User: The target is an RNA polymerase sigma-70 region 2 domain-containing protein from a Verrucomicrobiota bacterium, and the binder is a nanobody.

Target sequence: MHTEATAAQPDVSELDLVKRCQQGDTTAFDELVTRYRTRIFGMIYNMVHNEQDAWDLAQDSFVKAWKSINRFRGKSSFYTRIYRIVMNVTIDWLRKKQVKGAGTEFGYERDDRLAAQETG

Starting nanobody: QVQLVESGGGLVQPGGRLRLSCAASGFTFSSYFFQWYRQSPGTERELVAAIFPDGSSTDYGDSVKGRFTISRDNAKTTVYLEMNSLKPEDTATYYCSAVNIEGFYWGRGTQVTVSS

Where do they meet?

Reply: On a mostly helical surface, where target Met43, Met47, Tyr83, Met87 and Ile91 lie alongside Arg39, Arg84 and Arg95. All structures and outcomes here are model predictions, and real binding may differ. Numbering is sequential along each chain, not by an antibody scheme.

User: What does Phe52→Glu/Ser57→Arg do in the nanobody's CDR2?

Reply: It ranks about level with the parent, the best design so far, which stays. Position 52 trades packing on target Arg84 and Asn88 for an Arg84 salt bridge. Ser57 only grazes Arg84, whereas Arg57 hydrogen-bonds to Asn88. Gains and losses may cancel.

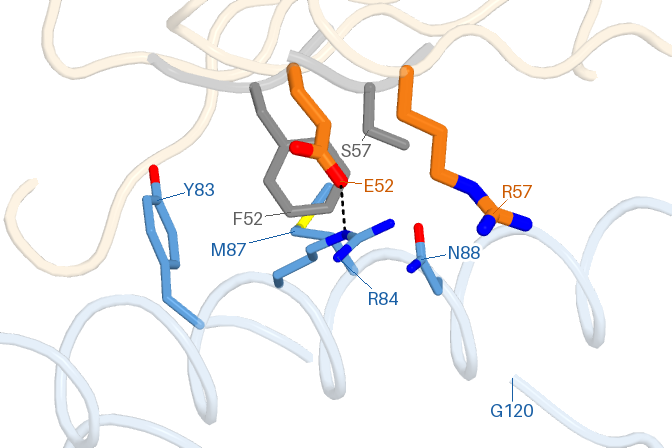
Phe52→Glu/Ser57→Arg near target Arg84 and Asn88, with old side chains gray, new ones orange and target residues blue. Only one of the repeated predictions is pictured each time, with dashes for its possible hydrogen bonds; the text counts only contacts that most of the models share.

User: And Phe33→Gln in CDR1?

Reply: Predicted binding is weaker, with no reliable pose. Phe33 rests against target Tyr83, Arg84 and Met87, a patch that polar glutamine probably covers poorly.

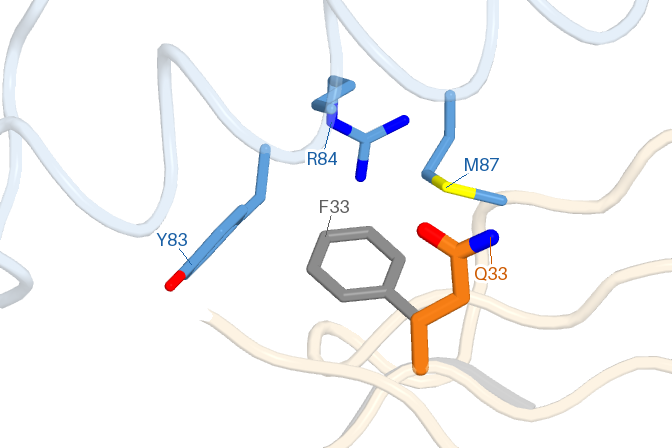
Phe33→Gln overlaid on the parent's pose, by target Tyr83, Arg84 and Met87.

User: What about Phe33→Leu/Asn100→Ala?

Reply: It underperforms in silico, and its placement is uncertain. Phe33 and CDR3's Asn100 both touch target Tyr83, so shrinking them may leave that ring poorly supported.

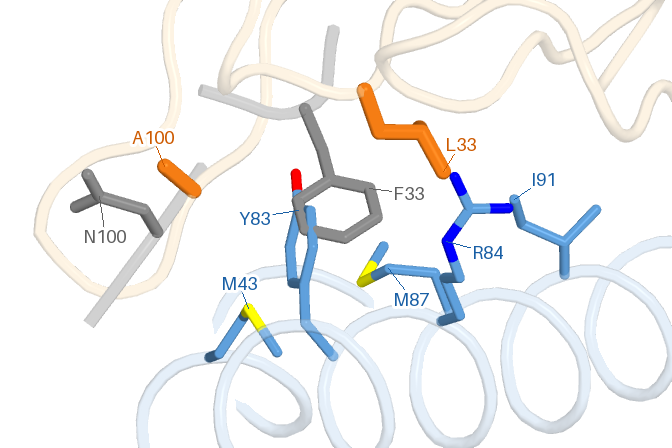
Phe33→Leu/Asn100→Ala near target Tyr83 and Met87.

User: Phe33→Trp/Ile101→Leu?

Reply: This ranks worse, without a dependable pose. CDR3's Ile101 lies against target Arg39 and Tyr79. Leucine's different branching, the larger ring at 33, or both could disturb the fit.

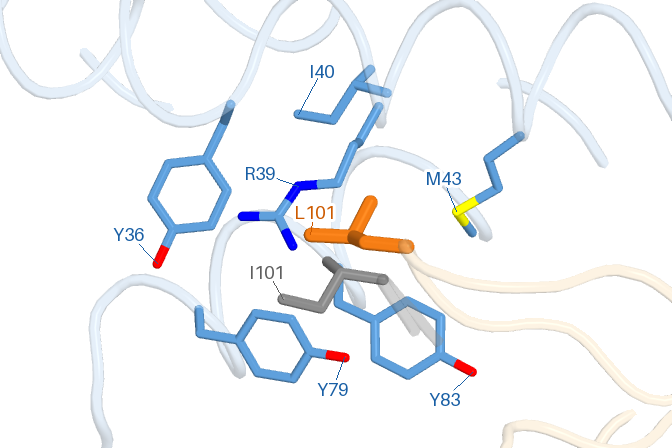
Ile101→Leu near target Arg39, Tyr79 and Tyr83.

User: How does Ala50→Leu fare in CDR2?

Reply: Predicted binding weakens, and no clear pose emerges. Ala50 already touches target Ile91, so leucine may lack room.

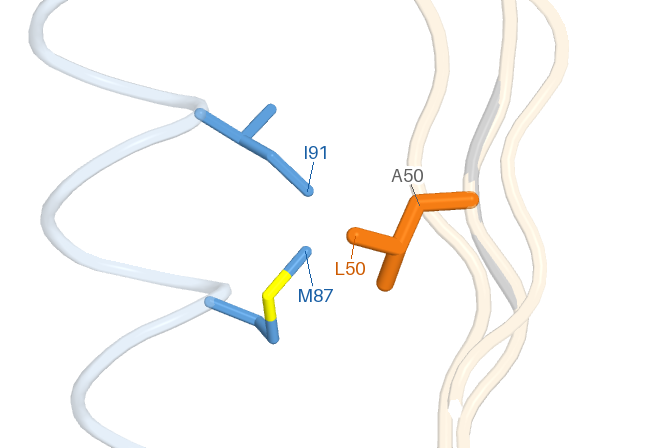
Ala50→Leu overlaid on the parent's pose, by target Met87 and Ile91.

User: And Phe33→Trp/Ile101→Val?

Reply: It also underperforms in silico, with uncertain placement. Shorter valine may reach target Arg39 and Tyr79 less well, but Trp33's part cannot be separated.

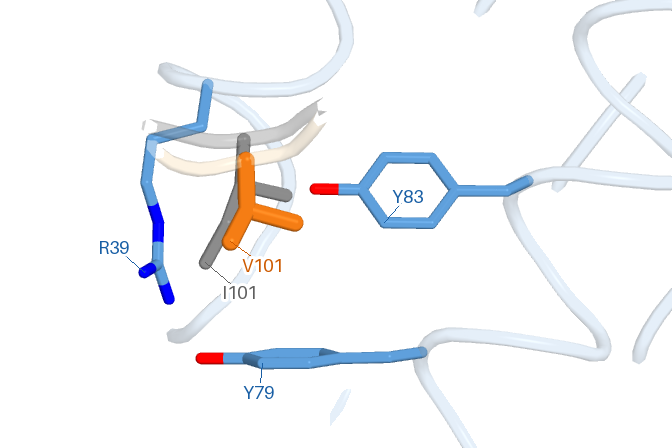
Ile101→Val overlaid on the parent's pose, by target Arg39, Tyr79 and Tyr83.

User: What does Phe104→Leu do in CDR3?

Reply: The design ranks worse and lacks a trustworthy pose. Phe104 lies against target Asn46 and Met47, where a flat ring may matter more than hydrophobicity alone.

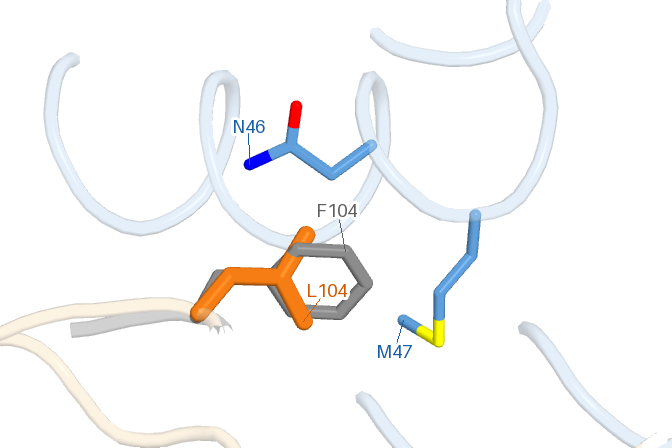
Phe104→Leu overlaid on the parent's pose, by target Asn46 and Met47.

User: Phe33→Lys/Ser56→Val?

Reply: Predicted binding is weaker, and the pose is unresolved. CDR2's Ser56 has no lasting target contact, so suspicion falls on Lys33, which replaces a ring with positive charge near target Arg84.

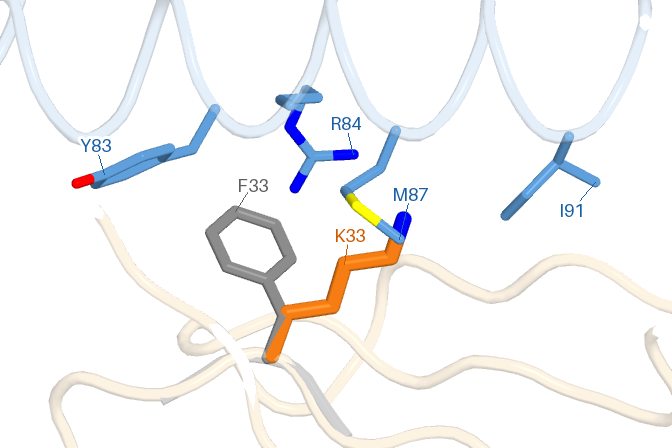
Phe33→Lys overlaid on the parent's pose, by target Tyr83, Arg84 and Met87.

User: What about Phe52→Tyr/Phe104→Tyr?

Reply: It outperforms the parent in silico and replaces it. Tyr52 still packs on target Arg84 and now hydrogen-bonds to Asn88, while Tyr104 keeps Asn46 and exchanges Met47 for Gly42 and Met43. Binder Asp54 gains an Arg84 salt bridge, though Phe33 loses Arg84 and Asp59 loses its bridge to Arg95. Either added hydroxyl could be helping.

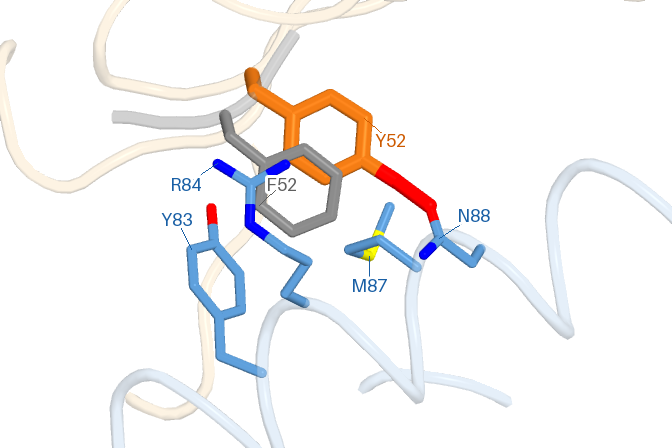
Phe52→Tyr near target Arg84 and Asn88.

User: From there, Phe33→Tyr/Tyr52→Phe?

Reply: It ranks worse. The pose shifts, and Tyr33 keeps target Tyr83 and Met87 but lacks Phe33's Ile91 contact and backbone hydrogen bond to Tyr83. Phe52 cannot hydrogen-bond to Asn88, and Asp54's salt bridge disappears. The return of Asp59's bridge apparently does not compensate.

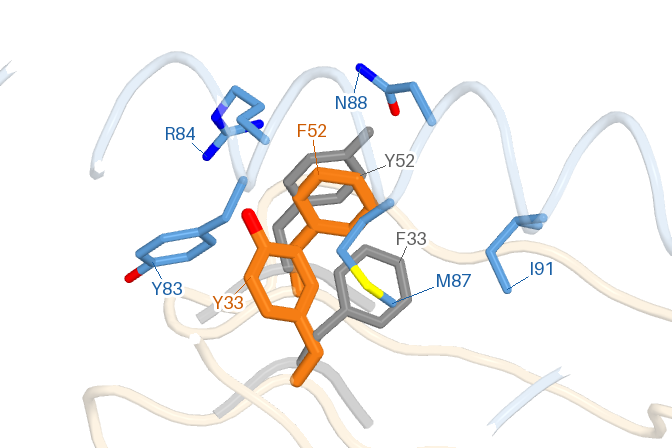
Phe33→Tyr/Tyr52→Phe near target Tyr83, Met87 and Asn88.

User: Phe33→Trp/Asp54→Asn?

Reply: Predicted binding is much weaker, with no reliable pose. Neutral asparagine cannot keep Asp54's salt bridge to target Arg84, and the bulkier ring beside Tyr83 may contribute.

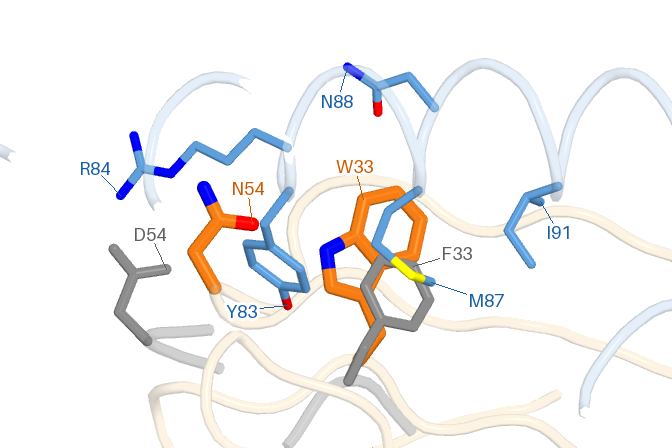
Phe33→Trp/Asp54→Asn near target Tyr83 and Arg84.

User: And Phe33→Tyr/Phe34→Met/Ile101→Phe/Tyr104→Asp?

Reply: It underperforms badly in silico and cannot be placed with confidence. Phenylalanine may crowd Ile101's spot against target Tyr36, Ile40 and Tyr79, while Asp104 brings charge where a ring covers Gly42 and Met43. No single substitution can be blamed.

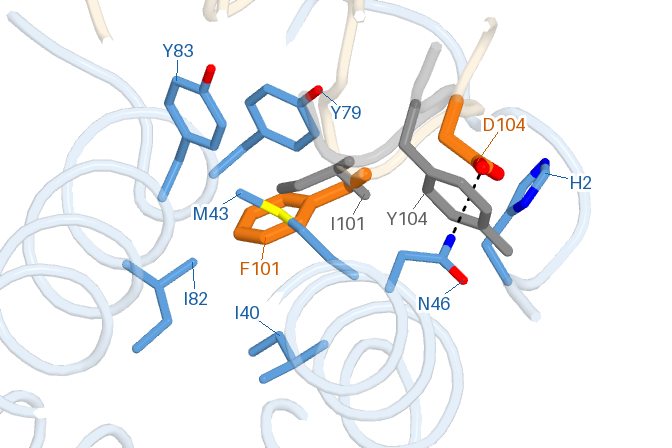
Ile101→Phe/Tyr104→Asp near target Ile40, Met43, Asn46 and Tyr79.

User: Tyr104→Gln alone?

Reply: This ranks far worse, without a clear pose. Glutamine can hydrogen-bond, but probably cannot replace the ring's flat contact with target Gly42, Met43 and Asn46.

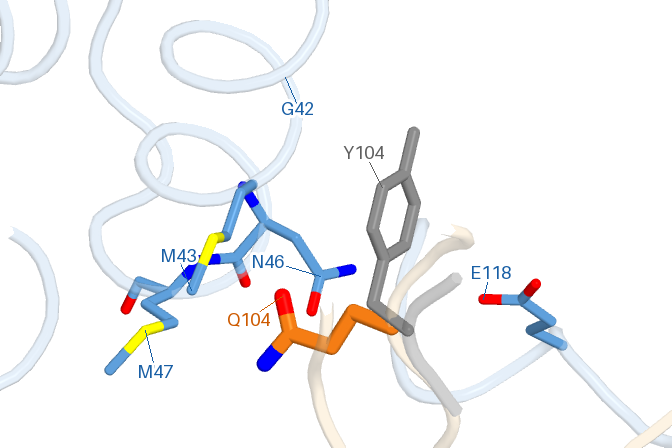
Tyr104→Gln overlaid on the parent's pose, by target Gly42, Met43 and Asn46.

User: What about Tyr52→Asn/Pro53→Val/Asp59→Ala/Tyr104→Arg?

Reply: Predicted binding is far weaker, and the pose is uncertain. The ring at 104 goes, along with CDR2 side chains that touch target Arg84, Asn88, Tyr83 and Ile91. Replacing proline may also loosen that loop.

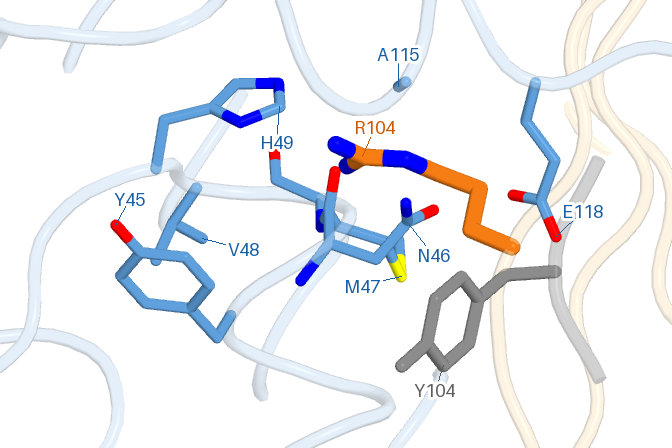
Tyr104→Arg overlaid on the parent's pose, by target Asn46 and Met47.

User: Asp54→Arg/Tyr104→His?

Reply: It ranks much worse, with no dependable pose. Arg54 puts a positive charge where the parent has a salt bridge to target Arg84, which suggests repulsion. The effect of the smaller ring at 104 is not isolated.

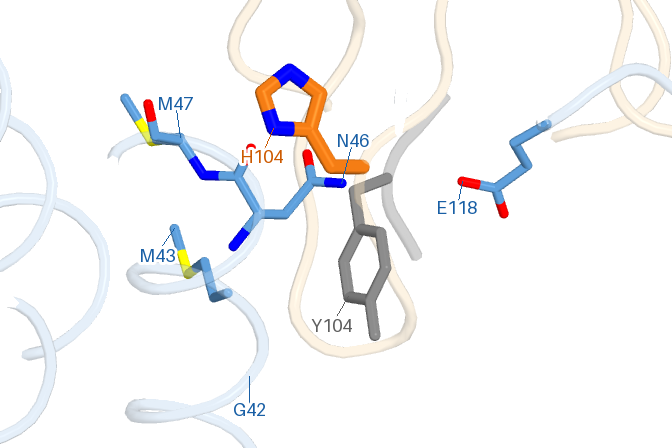
Tyr104→His overlaid on the parent's pose, by target Gly42, Met43 and Asn46.

User: How does Gln35→Ile fare in CDR1?

Reply: Predicted binding is stronger, making this the new parent. Gln35 only brushes target Met47 and Met87, whereas Ile35 packs against Met47, and Phe33 regains Arg84. A nonpolar side chain probably suits these methionines better than an amide.

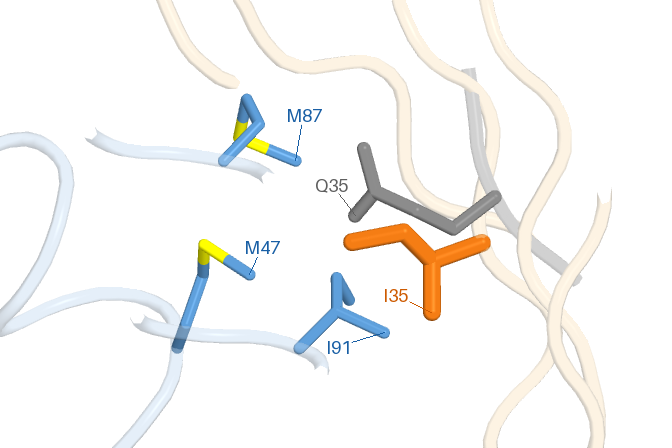
Gln35→Ile near target Met47 and Met87.

User: And Phe34→Met/Glu102→Asp?

Reply: It ranks better and is carried forward. In CDR3, Asp102 keeps glutamate's hydrogen bond to target Tyr79, packs against that ring and adds an Arg39 salt bridge. Elsewhere, binder Arg45 and Asp62 reach target His49 and Val99, respectively. The shorter acid is the likelier cause, although Met34, which makes no stable target contact, could act indirectly.

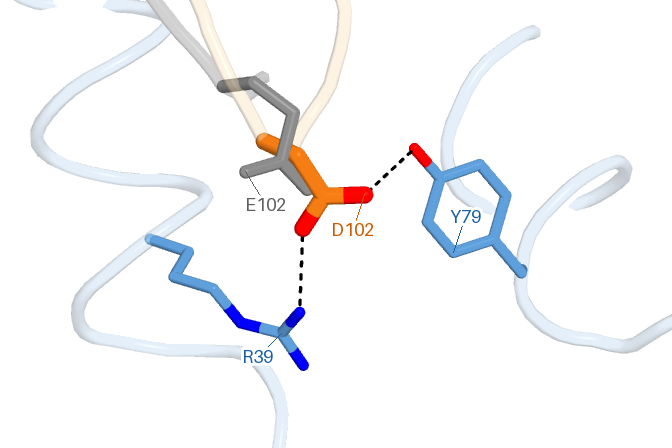
Glu102→Asp near target Arg39 and Tyr79.

User: Phe33→Trp/Tyr52→Asp/Tyr104→His/Tyr105→Thr?

Reply: This outperforms the parent in silico and takes its place. Trp33 keeps target Tyr83 and Met87 and adds Arg84. Asp52 swaps tyrosine's packing and Asn88 hydrogen bond for an Arg84 salt bridge. His104 retains only Asn46, and position 105 stays off the target. Binder Arg45 gains a hydrogen bond to target Met47's backbone.

Trp33 and His104 both appear in earlier designs that rank worse, so their partners seem to matter. Perhaps small Asp52 leaves room for tryptophan, but no substitution is isolated.

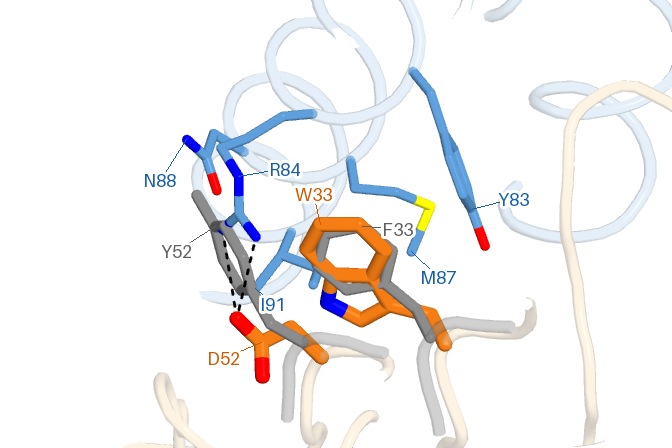
Phe33→Trp/Tyr52→Asp near target Tyr83, Arg84 and Met87.

User: What about Ile101→Val/Asp102→Gly?

Reply: Predicted binding is much weaker, so the parent stays. The pose shifts, and Val101 keeps target Tyr79 and Tyr83 and gains Met43, but loses Tyr36, Arg39 and Ile40. Gly102 gives up the Arg39 salt bridge and Tyr79 hydrogen bond. Together they probably loosen CDR3's hold.

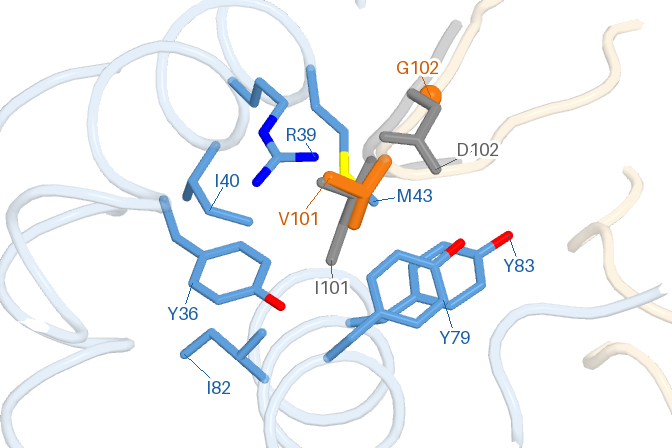
Ile101→Val/Asp102→Gly near target Tyr36, Arg39, Ile40 and Tyr79.

User: Which design is best overall?

Reply: The one carrying Phe33→Trp/Phe34→Met/Gln35→Ile/Phe52→Asp/Glu102→Asp/Phe104→His/Tyr105→Thr. It ranks far better than the start, with a confidently predicted interface.

Final nanobody: QVQLVESGGGLVQPGGRLRLSCAASGFTFSSYWMIWYRQSPGTERELVAAIDPDGSSTDYGDSVKGRFTISRDNAKTTVYLEMNSLKPEDTATYYCSAVNIDGHTWGRGTQVTVSS

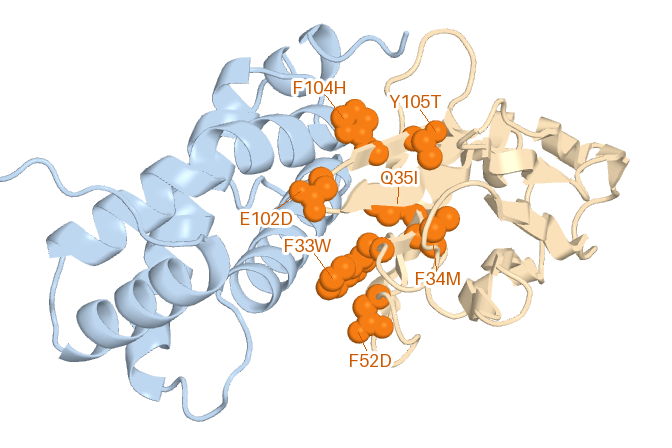
The final complex, with the target pale blue, the binder pale orange and side chains that differ from the start as orange spheres.

User: So what does this target want from a binder?

Reply: The predictions favor an aromatic residue at binder position 33 against target Tyr83 and Met87, isoleucine at 101 among Tyr36, Ile40 and Tyr79, and a ring at 104 against Asn46. They also favor aspartates at 52 and 102, paired with target Arg84 and Arg39, and nonpolar isoleucine at 35. Binder Val99 covers target Met43 and Met87, while framework Arg45, Leu47 and Trp106 extend the interface to His49, Leu94 and Asn46.

The predictions disfavor non-aromatic residues at 33 or 104, leucine at 50, and designs that shrink 101 and 102 together or put positive charge at 33 or 54, near Arg84. Much of this evidence comes from combined substitutions, so each preference may depend on its neighbors.